# Swapping side chains on a minibinder for an LprI-like domain

The target is a lysozyme inhibitor LprI-like N-terminal domain-containing protein from Croceicoccus marinus, possibly just one domain of it. Its site is mostly helical, with a short loop alongside, and faces helices 3 and 4 of a 93-residue minibinder.

Target sequence: MATQAGPCADAVTQTDLNLCSMKEYEAADAELNAAWRDLRDVAKQRGMSDSLLKAQRAWIAFRDAHCETVAARYAGGSIVPLIANRCMTELTEARSAQLRELAHTN

Starting binder: FSEDTDFDGMSAEEIIAYFQRALAEDAPITADQLSRALAVIIRRLADNPGSASFYRRRLFHLYMIAIRAYQRGDVSESDMRDFMEAMERAYSQ

The predicted pose of the binder on its target:
Amino acid sequence: MATQAGPCADAVTQTDLNLCSMKEYEAADAELNAAWRDLRDVAKQRGMSDSLLKAQRAWIAFRDAHCETVAARYAGGSIVPLIANRCMTELTEARSAQLRELAHTN
Amino acid sequence: FSEDTDFDGMSAEEIIAYFQRALAEDAPITADQLSRALAVIIRRLADNPGSASFYRRRLFHLYMIAIRAYQRGDVSESDMRDFMEAMERAYSQ
């Protein structure tokens, strides 16, 4: 019930929920990529490109391992696309906020 | 990279590495390749319940690869729907 607007607003079947949540992740990933591009430019100006890249690689590894774990907890269905998509979206949105904050602080 | 790659002859780790390399080299990934790879890993999960966590991890990685293929236009929304339905059926058994 967290999403009131966007791709999942009208989804009622499991098939629709899987697909719409995939699109929600795609949108979150696109915003992350935009936030990354902006921060990468700032990090270059501040001489922090290496540490930023290391942090992002670690975060990607964390995201994948965490969401694998979350998906594995859901019953006899170890991987459920909906659960994976929502986990990935939540982490990706949080990371985008972090990257945007870093880009705005001087 | 070949359309007729024999995933049945590869370990699950080799299958994932194959697709990761295709993504890194911007080589095309087809819906047929993903479907065949998915079927291989699903069958191995069913045949090897003592190794379930290992194969479930590979299914998650394959799903992430499928998402990347979709994002770059290699596979359609309909292909992804079919992929996700196959994954769900495998876990409902």

All structures and effects here are computational predictions, judged at the interface rather than measured. Each mutant is built on and compared with the template, meaning the best design so far. Swaps are always in the binder.

## M64K + E85M

M64 packs on target M88, and E85 hydrogen-bonds to target T15. The mutant is predicted to bind worse. K64 trades M88 for a salt bridge with target D64, while M85 only packs on T15. The new charge pair apparently cannot cover both losses.

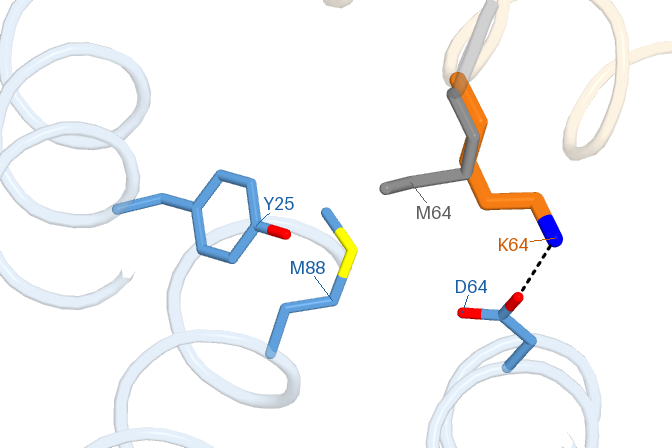
M64K near target Y25, D64 and M88, with the old side chain gray, the new one orange and target residues blue. Here and below, any dashes link polar atoms that lie close in one sampled model; the text counts only contacts that most of the models share.

## R56Y + R57Q + M80F

R56 has no steady contact, R57 salt-bridges target E68, and M80 rests on target M22. Predicted binding is much worse. Y56 reaches target A75 and G76, Q57 hardly meets E68, and F80 touches target L19 and M22. The rigid phenylalanine may fit poorly, though no swap is isolated.

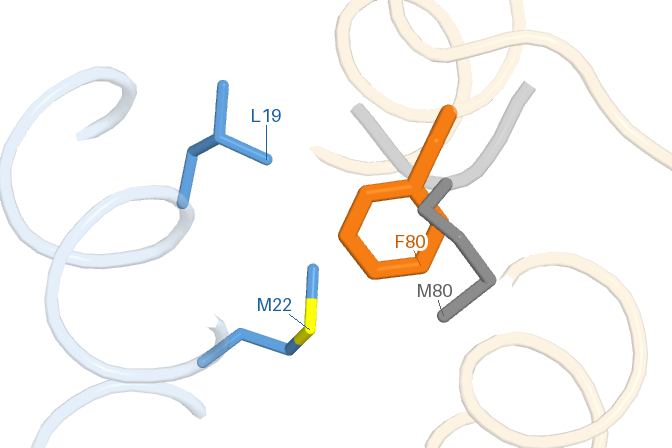
M80F beside target L19 and M22.

## M64Y + Y70A + Y91L

The old residues lie against target M88, M22 and G77, respectively. This mutant is predicted to bind far worse. Y64 adds hydrogen bonds to target A84 and N85, and L91 meets target G77 and V80. However, A70 loses contact and binder Q71 drops its hydrogen bond to target D29, which may outweigh the gains.

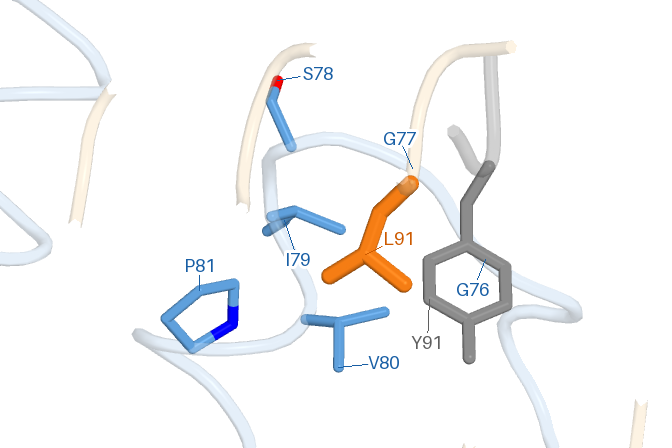
Y91L beside target G76 through P81.

## Y63F + E88A

Y63 packs on target P81, A84 and N85, hydrogen-bonding to N85. E88 hydrogen-bonds to target N18 and touches P81. The pair is predicted to bind worse. F63 still packs on P81 and N85, and A88 on target S78 and P81, but both hydrogen bonds vanish, probably leaving the asparagines less well satisfied.

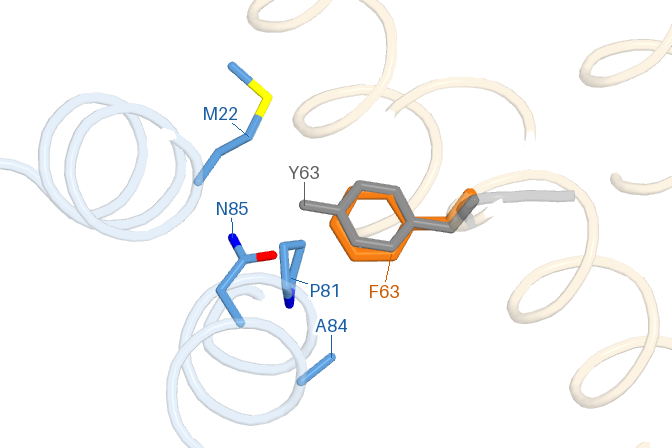
Y63F near target P81, A84 and N85.

## Y63H + Q71K

Y63 hydrogen-bonds to target N85, and Q71 to target D29. Together these swaps are predicted to bind better, giving a new template. The smaller H63 keeps the N85 bond, K71 salt-bridges D29, and binder H61 gains a hydrogen bond to target E68. Matching charges while preserving hydrogen bonds plausibly helps.

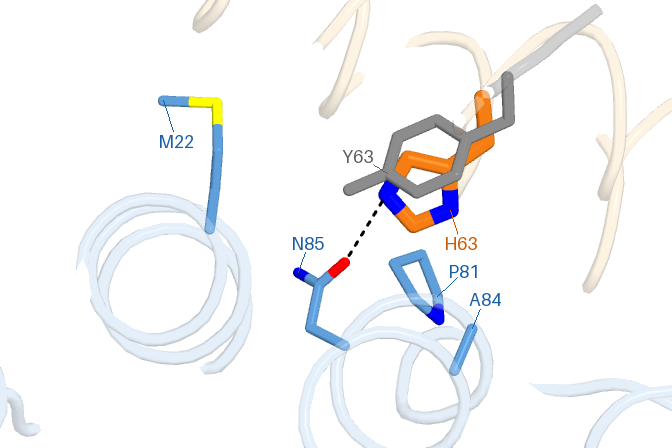
Y63H near target P81, A84 and N85.

## Q20R + H63Y

Q20 has no steady target contact, while H63 touches target P81 and bonds to N85. Predicted binding gets worse. R20 also makes no contact. Y63 regains target A84, but binder H61, E88 and Y91 each lose a contact. This nearly isolates position 63, suggesting the smaller ring lets its neighbors settle better.

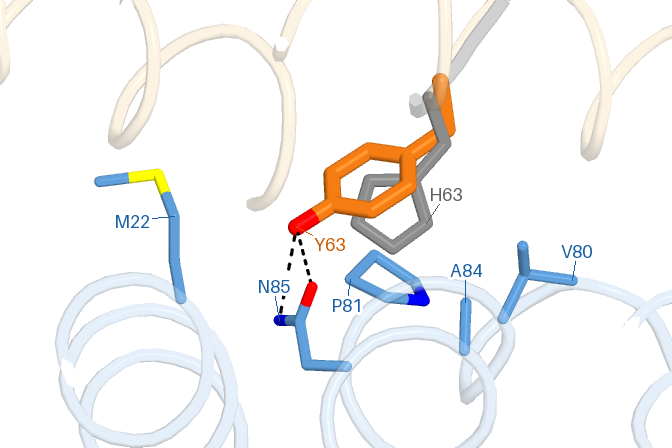
H63Y near target P81, A84 and N85.

## I67A + K71M + E77R

I67 packs on target M22 and Y25, while K71 and E77 salt-bridge target D29 and K23. The mutant is predicted to bind about the same, so the template stays. A67 keeps only M22, M71 packs on target Y25, E26 and D29, and R77 sits near the like-charged K23. Binder R68 takes over the D29 salt bridge, perhaps compensating.

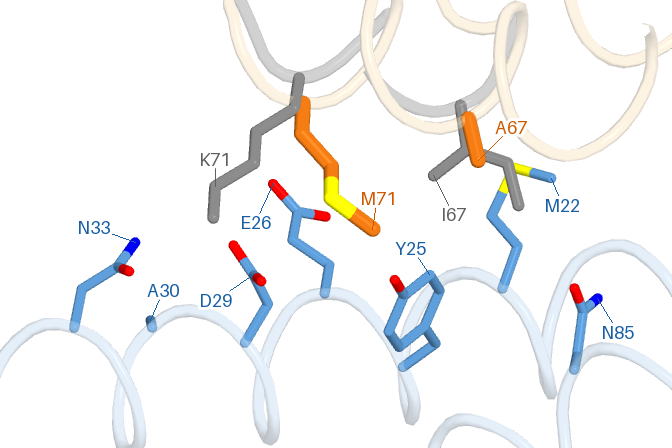
K71M and I67A near target M22, Y25, E26 and D29.

## D47E + Y70H + S92E

D47 has no steady contact, Y70 packs on target M22 and E26, and S92 grazes target G77 and S78. This combination is predicted to bind better and becomes the template. E47 remains uninvolved, H70 hydrogen-bonds to E26, and E92 packs on G77 and S78. A donor for the carboxylate and a longer reach toward the loop could both contribute.

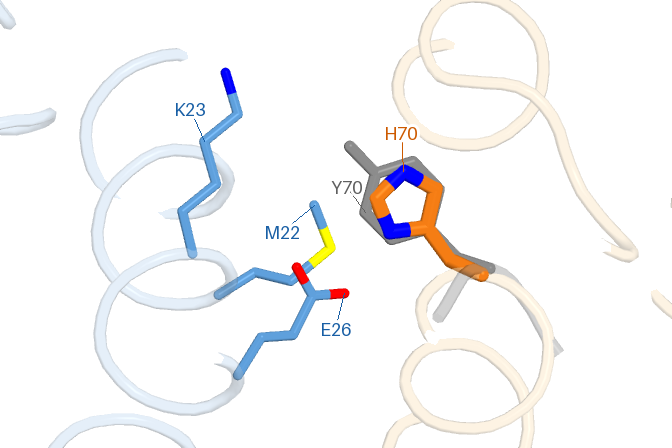
Y70H beside target M22, K23 and E26.

## R56L + H63F + R81Q

In this template, R56 hydrogen-bonds to the target A75 backbone and H63 to target N85. R81 packs on target T15 and L19 and salt-bridges D16. The prediction is for much worse binding. L56 loses contact, F63 packs without hydrogen-bonding, and Q81 keeps only T15. Removing three polar links at once is the likely cost.

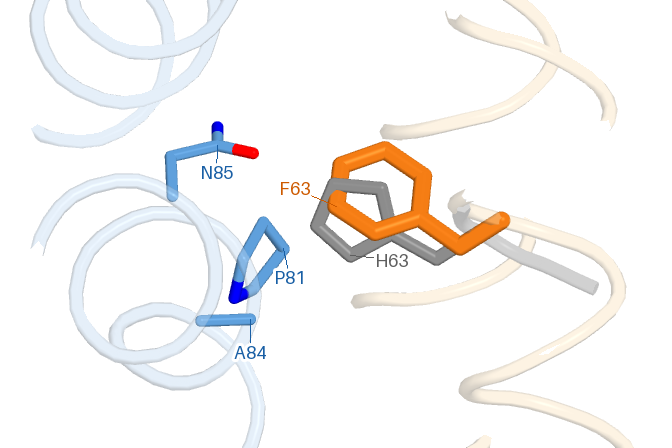
H63F near target P81, A84 and N85.

## F60R + R81E + E92W

F60 packs on target C67, E68 and A84, R81 pairs with target D16, and E92 lies against the loop. The mutant is predicted to bind far worse, and its pose is too uncertain to read contacts from. Putting a charge into the F60 patch or an acid near D16 could be responsible.

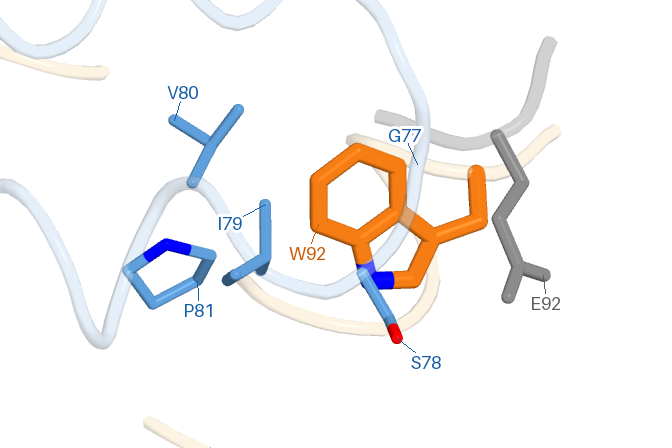
E92W with target G77 through P81.

## F19L + R56Y + M87L

F19 and M87 have no steady target contact, and R56 bonds to the target A75 backbone. With better predicted binding, this mutant becomes the template. L19 makes no contact, Y56 only brushes target G76, and L87 packs on target P81. Leucine against the nonpolar proline ring is a plausible gain, but the swaps are not separated.

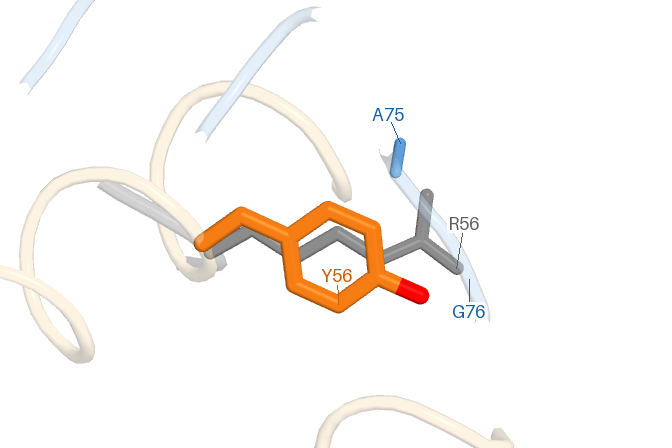
R56Y near target A75 and G76.

## R57N + R58H

R57 salt-bridges target E68, which R58 only skims. Predicted binding is essentially unchanged, and neither swap is kept. N57 packs on and hydrogen-bonds to E68, while H58 makes no steady contact. A neutral donor seems sufficient at 57.

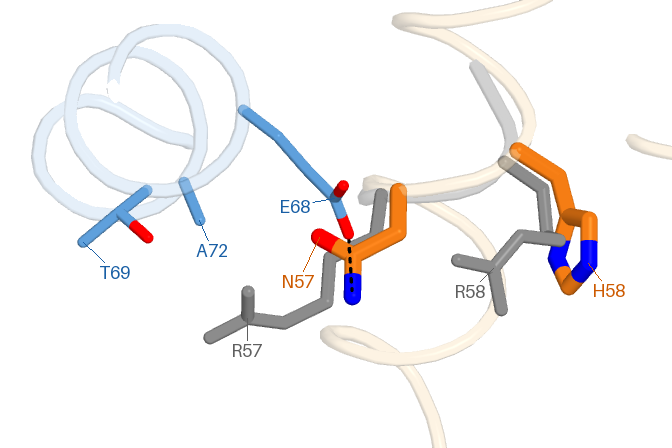
R57N and R58H near target E68, T69 and A72.

## R81H + E88D + E92K

R81 salt-bridges target D16, E88 hydrogen-bonds to target T15 and N18, and E92 packs on target G77 and S78. These swaps are predicted to bind much worse. H81 keeps only target L19, D88 only T15, and K92 only S78. The shorter side chains at 81 and 88 probably cannot reach all their partners.

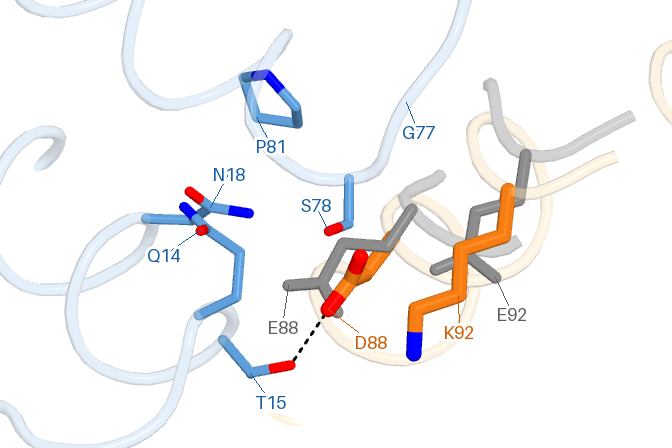
E88D and E92K near target T15, N18, G77 and S78.

## H61F + E88W

H61 hydrogen-bonds to target E68, and E88 to target T15 and N18. Here the mutant is predicted to bind worse. F61 merely packs on E68. W88 keeps the T15 bond and touches target Q14, S78 and P81, but loses N18, while binder M84 leaves target L19 and P81. Aromatic bulk seems a poor substitute for those hydrogen bonds.

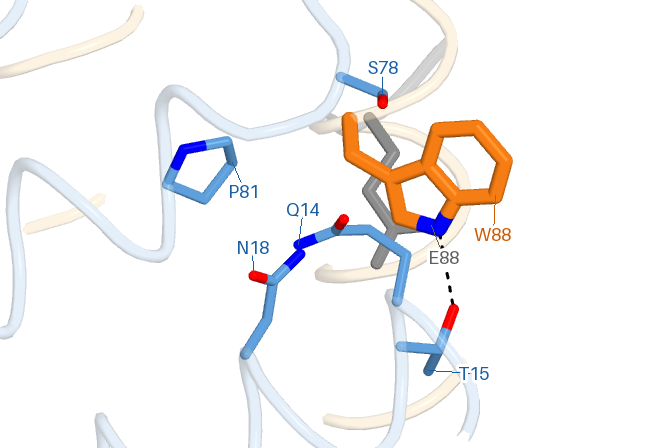
W88 from the E88W swap among target Q14, T15, N18, S78 and P81.

## Y56N + K71W

Y56 brushes target G76, while K71 packs on target E26 and A30 and salt-bridges D29. Binding is predicted to stay about level, so the template stands. N56 loses contact, W71 packs on D29, and binder H70 loses its E26 bond. Binder R68 again pairs with D29, which may explain the tolerance.

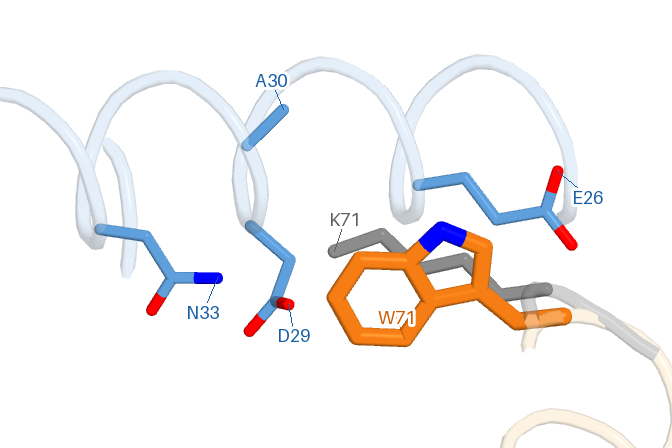
K71W near target E26, D29, A30 and N33.

## R57G + F60N + M80H

R57 pairs with target E68, F60 packs on target C67, E68, A84 and M88, and M80 rests on target M22. The mutant is predicted to bind far worse. The binder adopts a different pose, with N60 on target Y25 and no steady contact from G57 or H80. Losing two hydrophobic anchors probably unseats it.

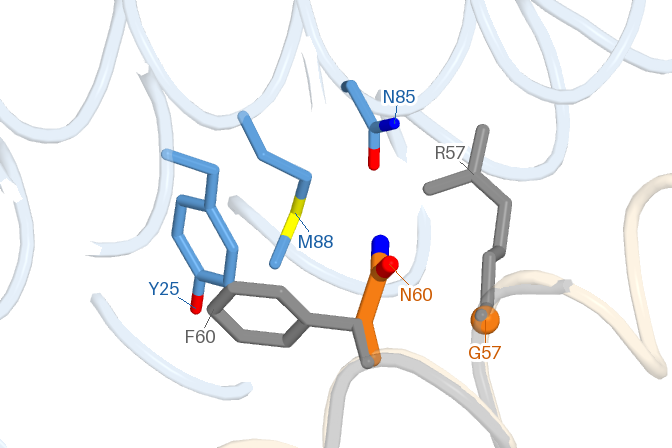
F60N and R57G with target Y25, N85 and M88, the old binder laid onto the new pose.

## The resulting design

The best design carries F19L + D47E + R56Y + Y63H + Y70H + Q71K + M87L + S92E. It is predicted to bind far better than the start, with a confidently modelled interface.

Final binder: FSEDTDFDGMSAEEIIAYLQRALAEDAPITADQLSRALAVIIRRLAENPGSASFYYRRLFHLHMIAIRAHKRGDVSESDMRDFMEALERAYEQ

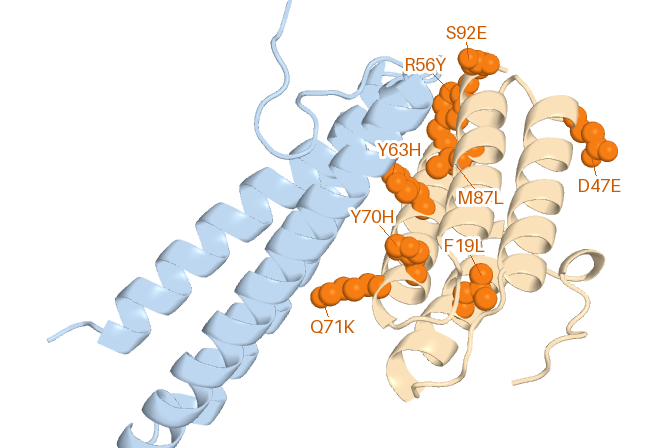
The whole final complex, with the target pale blue, the binder pale orange and side chains that differ from the start as orange spheres.

## What this target wants

The predictions favor a hydrophobic center: binder F60 and M64 against target M88, M80 against target M22, and M84 and L87 against target P81. Around it, they favor well-placed polar partners: binder H63 for target N85, H70 for E26, R81 for D16, and a full-length E88 for T15 and N18. Binder Y91 and E92 cover the target loop.

Target E68 seems to want hydrogen-bond donors at binder 57 and 61, and target D29 a positive partner from binder 71 or 68. Binder 56, 67 and 77 look more forgiving.

Since the swaps come in groups, individual blame is uncertain. Still, the predictions argue against polar residues at binder 60, rings at 64 or 80, phenylalanine or tyrosine at 63, losing the positive charge at 81, and shortening or bulking up 88.